# Nanobody mutations against a Nitrospira EfeO-type cupredoxin-like protein

The target is an EfeO-type cupredoxin-like domain-containing protein from Nitrospira.

Target sequence: MGACRLIGAVGLMIALQVAGTQAADVAQPVPPFVVPMAADGVQRATIILDSYSYTPNHVIVEAGKPVELTLTSVTTITPHNFIIKELSVEQDVSAGKTITIKFTPTQTGTFPIYCDKRLWPLPSHRNKGMEGKFEVK

Starting nanobody, numbered sequentially along the chain: EVQLVESGGGQVETGGSLRLSCQASGSVSSIVVMAWFRQRPGKEREFVATILVETGTATYGSSVKGRFTISRDNAKSTVYLQMNSLKPEDTAVYYCYAGEKDGQSWGQGTQVTVSS

Here is the predicted structure of the unmutated complex.
């Protein structure tokens, strides 16, 4: 009967360096943008359309009050749009254009924002990350 | 056409402040929105702040909210970016942008460098 030897595993004490210092550029969760109510009762914001993104990409408004969104596409060539299907919002925004849309959402909830533009066989703009959330409280 | 000229960039220590200016000229009545963008080293251009010309309503990027303030002097067709509590990660070329009824214009950019 062989003696059972305790094999001392030399525990490699790797002091795990917290990668946080070099991860300072790692994207943090972006807080939602609560649209301020102007003195005239209108909720106004600008959304930048750029390189397959909306900024801000999470927008919060109050239900039953008018919303005016200024959509500014800063691209040179690439067209985009701004779609909130559940609220019947669909607006084309050509490259380099600024368009203001007005609507009054009464339905509460969180609804997707997206761009449905695509140049086949490339991925859709939504699949490239051009999406967001429109929250009506 | 609108022309945009930025100024006020420079070097400042961490925690310091700078004020950028952007003067618009040409067909300035066509401007709907003015904005600041920045391009940090090795990064794509990113949104910093906007101001609507008609109402003065501002929108900010999350990384600068509470530290930066966009404002406009209508009489001079000038937009400002007051940058407080500056950090090394704010080091970038800052670009002025104008969204017009029928087009857009970009400034040439001004360098901001925040040292440790």
């Amino acid at each position: 009967m062989g003696a059972c030897r305790l094999i001392g595993a030399v525990g490699l004490m790797i002091a795990l360096q917290v990668a946080g210092t070099q991860a300072a550029d790692v994207a943090q969760p972006v807080p939602p943008f609560v649209v301020p109510m102007a003195a005239d009762g209108v909720q106004r914001a600008t959304i930048i359309l750029d390189s397959y993104s909306y900024t801000p990409n999470h927008v919060i408004v109050e239900a039953g009050k008018p919303v005016e969104l200024t959509l500014t596409s800063v691209t040179t060539i690439t067209p985009h749009n701004f779609i909130i299907k559940e609220l019947s919002v669909e607006q084309d925004v050509s490259a380099g254009k600024t368009i203001t849309i007005k609507f009054t959402p009464t339905q509460t909830g969180t609804f997707p924002i997206y761009c449905d533009k695509r140049l086949w066989p490339l991925p859709s703009h939504r699949n490239k990350g051009m999406e967001g959330k429109f929250e009506v409280k | 056409e609108v022309q945009l000229v930025e100024s006020g960039g420079g070097q400042v220590e961490t925690g310091g402040s700078l004020r950028l200016s952007c003067q618009a000229s040409g067909s300035v009545s066509s401007i709907v929105v003015m904005a600041w963008f920045r391009q940090r080293p090795g990064k794509e251009r990113e949104f910093v702040a906007t101001i609507l010309v008609e109402t003065g309503t501002a929108t900010y990027g999350s990384s600068v909210k509470g530290r930066f303030t966009i404002s406009r002097d209508n009489a001079k067709s000038t937009v400002y970016l007051q940058m407080n509590s500056l950090k090394p990660e704010d080091t970038a070329v800052y670009y002025c942008y104008a969204g017009e009824k029928d087009g857009q214009s970009w400034g040439q950019g001004t360098q901001v460098t925040v040292s440790s």

Every structure and binding outcome described here is a computational prediction, not a measurement.

## E to S at position 54, E to R at position 100

The starting binder is the first baseline. Its E54, in CDR2, has no steady target contact, and E100, in CDR3, only grazes target T98. Predicted binding deteriorates sharply after these mutations, so neither is kept. The mutant cannot be placed reliably on the target, a loss that the sparse original contacts do not explain.

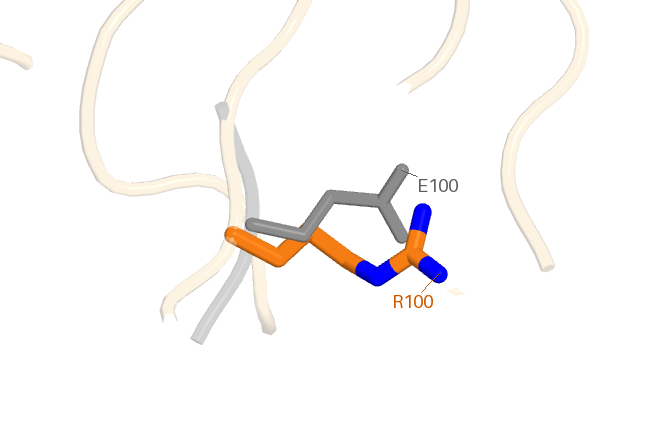
E to R at position 100 on the baseline pose, with the old side chain gray and the new orange; target residues, blue elsewhere, are too distant to draw. Throughout, dashed lines are the polar contacts of just the one model drawn; the discussion ignores those that don't recur across predictions.

## V to L at position 33, L to Y at 52, T to I at 55, D to G at 102

Binder V33, L52 and T55 rest against target T72, T70 and R44, respectively, while the D102 backbone hydrogen-bonds to target K97. Modeling suggests that the mutant loses much of its affinity, and the baseline stands. No dependable pose emerges. Larger side chains may crowd the target's strands, but no single mutation can be blamed.

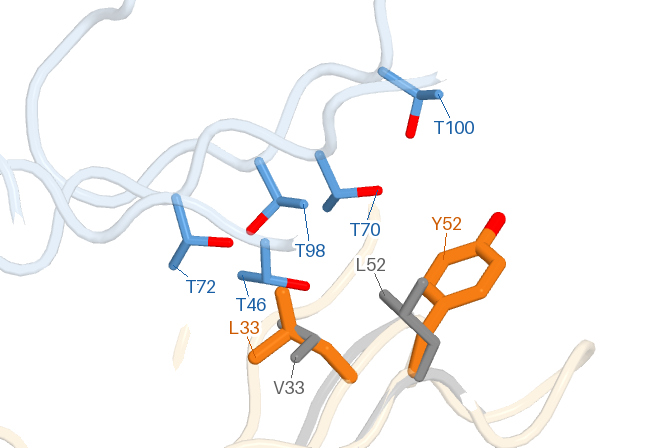
L to Y at position 52 and V to L at 33, overlaid on the baseline pose near target T46, T70 and T72.

## V to L at position 33

This mutant changes only V33, the CDR1 residue against target T72. The mutation yields a binder predicted to grip about as firmly as the baseline, and it is not kept. Leucine still meets T72, although binder T50 loses contact with target I48. Leucine alone therefore seems insufficient to explain the previous loss.

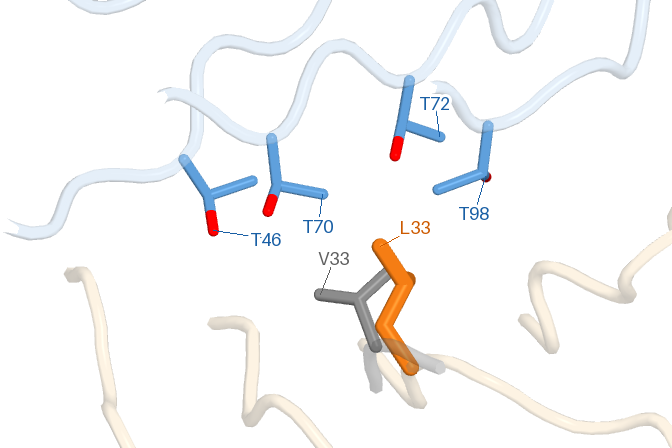
V to L at position 33, with target T46, T70, T72 and T98.

## Y to L at position 97, G to Y at 99, E to S at 100, D to Q at 102

In CDR3, Y97 lies against target T72 and V74, G99 and E100 skim target T98, and the D102 backbone bonds to target K97. Predicted effect on the binder's hold: much looser. The mutant has no reliable pose and is dropped. Removing the ring at 97 may cost packing, and replacing glycine may strain the loop.

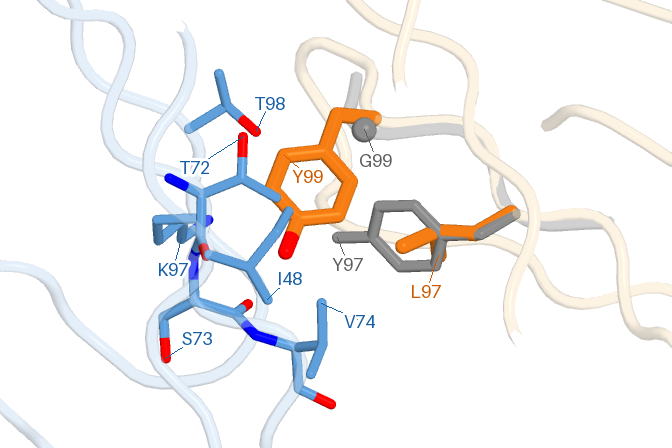
G to Y at position 99 and Y to L at 97, overlaid on the baseline pose near target T72, V74 and T98.

## V to I at position 32, V to N at position 33

These CDR1 valines contact target T98 and T72, respectively. Our model suggests that the mutations enhance recognition of the target, and this mutant becomes the baseline. I32 keeps the T98 contact and N33 hydrogen-bonds to T72, while binder T50 leaves target I48. An amide plausibly suits the threonine hydroxyl, though the larger isoleucine may also contribute.

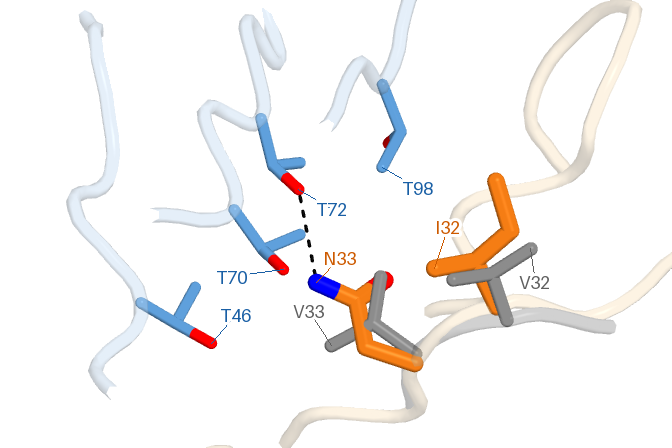
V to N at position 33 and V to I at 32, with target T46, T70, T72 and T98.

## L to I at position 52

L52, in CDR2, sits against target T70. Predicted binding remains comparable after the mutation, and the baseline keeps leucine. Isoleucine only brushes target T46 and T70, suggesting that close packing here is not essential.

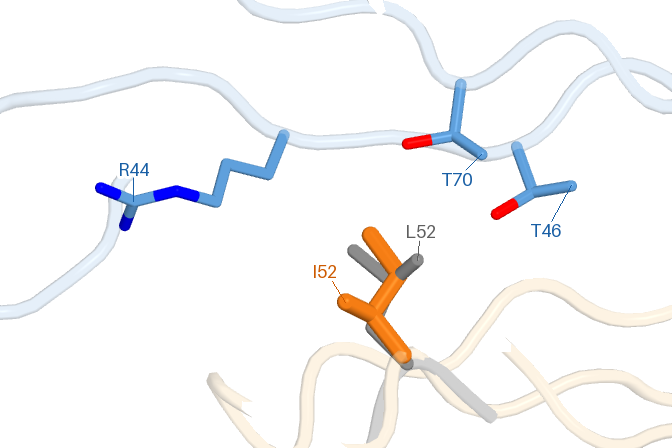
L to I at position 52, with target R44, T46 and T70.

## E to R at position 100

Binder E100 makes only glancing contact with target T98. Modeling suggests that the binder loses a great deal of affinity with arginine here, so the baseline is unchanged. No trustworthy pose is found. Reversing the charge near target K97 might be unfavorable in this sequence, but no contact establishes that.

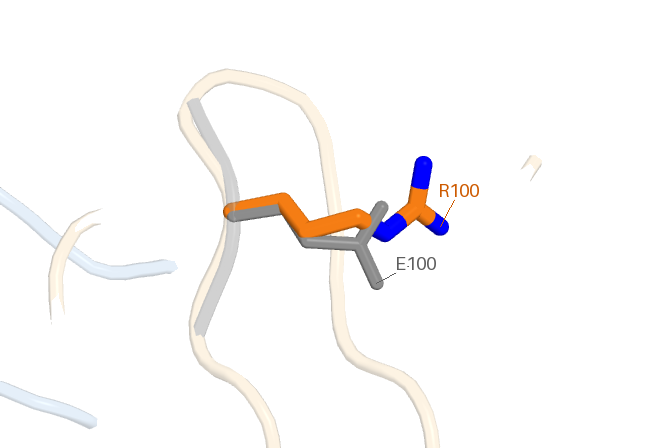
E to R at position 100, overlaid on the baseline pose, with no target residue close enough to draw.

## L to K at position 52, T to G at position 59

In CDR2, L52 contacts target T70, and T59 lies against target F33 and P56. The mutations yield a binder expected to grip far less firmly than the baseline, and both are dropped. The binder docks differently, with K52 forming a salt bridge to target D50 and G59 grazing target V74. The new charge pair apparently cannot make up for the original fit.

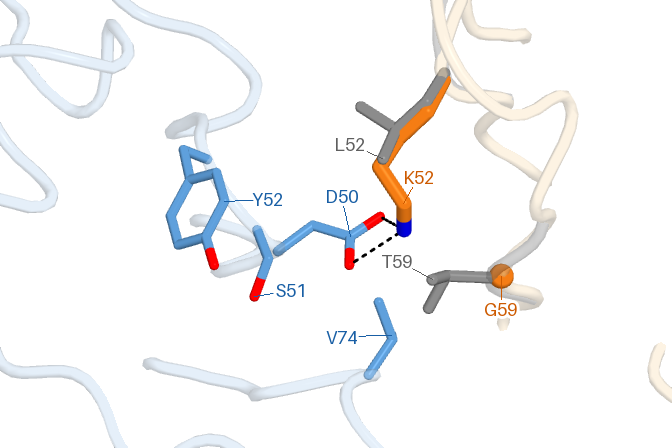
L to K at position 52 and T to G at 59 near target D50 and V74, with the baseline overlaid on the new pose.

## I to V at position 32, N to V at 33, E to R at 100, Q to N at 104

Binder I32 contacts target T98, which E100 grazes, and N33 bonds to target T72. Q104, in CDR3, rests on target V74 and G96 and bonds to the T75 backbone. Computed effect on the hold: looser, so the baseline stays.

Binder R100 pairs backbones with target T98, N104 hydrogen-bonds to target S73, G96 and T98, and Y97 gains a bond to target T72. However, V33 cannot make asparagine's bond, V32 packs only lightly, and binder T57 leaves target R44. These losses may outweigh the new bonds.

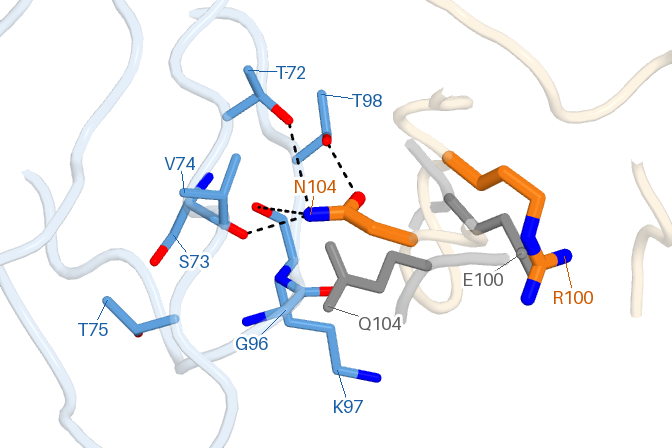
Q to N at position 104 and E to R at 100, with target S73, G96, K97 and T98.

## T to Q at position 50, T to V at 57, T to Q at 59, Y to D at 97

Binder T50 meets target T46, T57 meets R44, T59 meets F33 and P56, and Y97 covers T72 and V74. Our model suggests that the mutations severely hinder recognition, and none is kept.

Both glutamines hydrogen-bond to target T46, and CDR3 gains backbone bonds to target G96 and T98. Yet V57 and D97 scarcely reach the target, and binder N33 and Q104 lose their bonds to T72 and T75. A carboxylate replacing a ring beside hydrophobic V74 is one plausible cause.

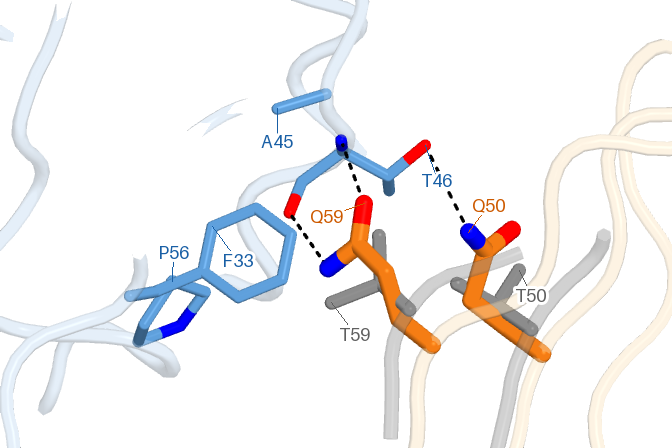
T to Q at positions 59 and 50, with target F33, A45, T46 and P56.

## T to I at position 57, T to V at 59, E to K at 100, D to Y at 102

Binder T57 contacts target R44, T59 contacts F33 and P56, E100 skims T98, and the D102 backbone bonds to K97. Predicted binding deteriorates greatly, leaving the baseline in place. The mutant settles into no convincing pose. Losing the CDR2 hydroxyls or the CDR3 acids could matter, but their effects cannot be separated.

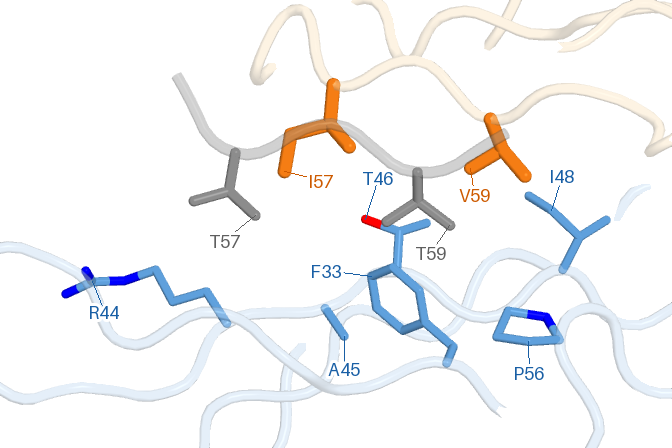
T to V at position 59 and T to I at 57, overlaid on the baseline pose near target F33, R44, T46 and P56.

## I to V at position 32, N to V at 33, E to K at 54, Q to R at 104

Binder I32 and N33 engage target T98 and T72, E54 has no steady partner, and Q104 engages V74, T75 and G96. Modeling suggests that the mutant loses affinity, and it is set aside.

The valines still contact T98 and T72, and K54 remains unpaired. R104 keeps target G96 but bonds to T76 instead of T75. Binder S62 gains contact with target P31, and Y97 bonds to T72. Undoing the helpful CDR1 pair probably contributes to the loss.

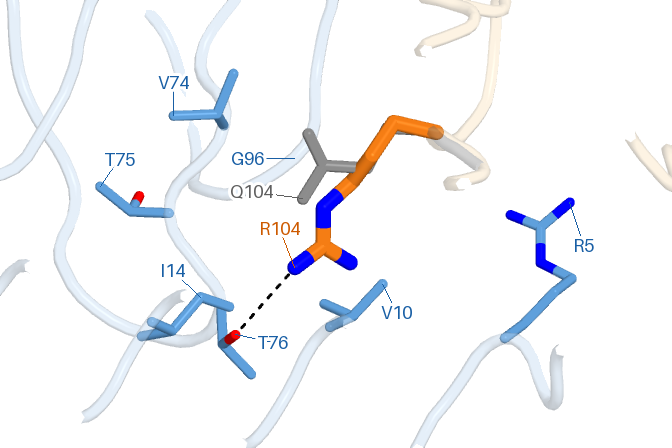
Q to R at position 104 near target V74, T75, T76 and G96, with the baseline overlaid on the new pose.

## A to P at position 58

A58, in CDR2, lightly touches target F33. The mutation yields a binder predicted to grip more firmly, and it becomes the baseline. Proline touches F33 just as lightly, so contacts do not explain the gain. Its ring may steady the backbone between binder T57 and T59, which both meet the target.

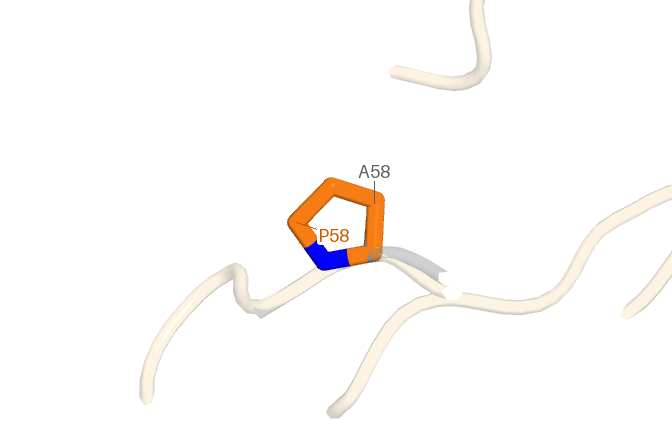
A to P at position 58, with no target residue close enough to draw.

## N to D at position 33, L to P at 52, T to K at 55, G to W at 103

Binder N33 bonds to target T72, L52 contacts R44 and T70, T55 contacts R44, and G103 skims G96 and K97. Predicted effect on the hold: far looser, so the baseline stays.

The pose changes. Binder D33 bonds to target Y52 and forms a salt bridge with K128, and binder P52 also meets Y52. K55 hardly reaches the target, and W103 has no steady partner. Proline at 52 may distort CDR2, and lysine may repel target R44.

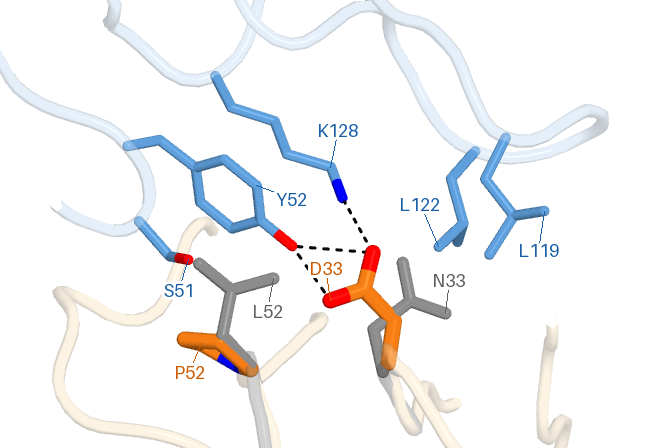
N to D at position 33 and L to P at 52 near target Y52, L122 and K128, with the baseline overlaid on the new pose.

## L to I at position 52, T to H at 55, E to R at 100, K to S at 101

Binder L52 lies against target R44 and T70, T55 contacts R44, E100 grazes T98, and K101 has no steady partner. Our model suggests that the mutations enhance recognition, and all four enter the baseline.

H55 both rests against target R44 and hydrogen-bonds to it, while I52 and S101 make only light contacts. Binder R100 and Q104 pair backbones with target T98 and G96. Arginine alone at 100 is strongly disfavored in an earlier baseline, so context seems decisive. Removing neighboring K101 may offset its charge, though no mutant isolates this.

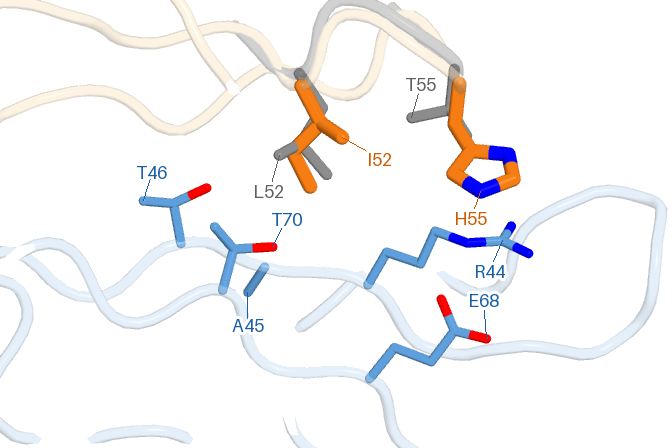
L to I at position 52 and T to H at 55, with target R44, T46, E68 and T70.

## The resulting design

This last mutant is the best overall, with predicted binding far better than the start. It carries I32, N33, I52, H55, P58, R100 and S101.

Final sequence: EVQLVESGGGQVETGGSLRLSCQASGSVSSIINMAWFRQRPGKEREFVATIIVEHGTPTYGSSVKGRFTISRDNAKSTVYLQMNSLKPEDTAVYYCYAGRSDGQSWGQGTQVTVSS

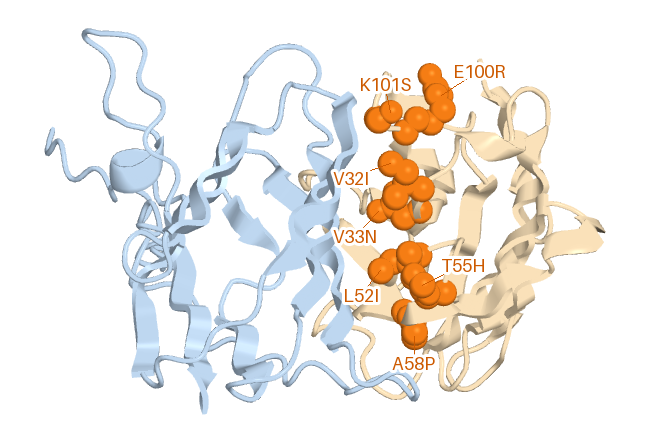
The final complex, with the target pale blue, the binder pale orange and the side chains that differ from the start as orange spheres.

## What the target wants from a binder

The predictions favor aromatic cover for target I48 and V74, supplied by binder F37, F47, Y97 and W106. Nearby, binder R45 forms a salt bridge with target D50. Of these positions only 97 is varied, and never alone.

Along the target's threonine-rich strands, the predictions favor packing mixed with neutral hydrogen-bonding groups: binder I32 on T98, N33 at T72, T50 and T59 at T46, and H55 and T57 at R44. Proline is favored at binder position 58, possibly for its rigidity. In CDR3, the favored design keeps Q104 against target V74 and T75 and pairs backbones with G96 and T98.

The predictions argue against adding arginine at binder position 100 on its own. They also disfavor combinations that remove Y97, replace T59, or put tyrosine, lysine or proline at 52. New hydrogen bonds and salt bridges do not improve predicted binding in the mutants that give up the established pose or the N33 bond to target T72.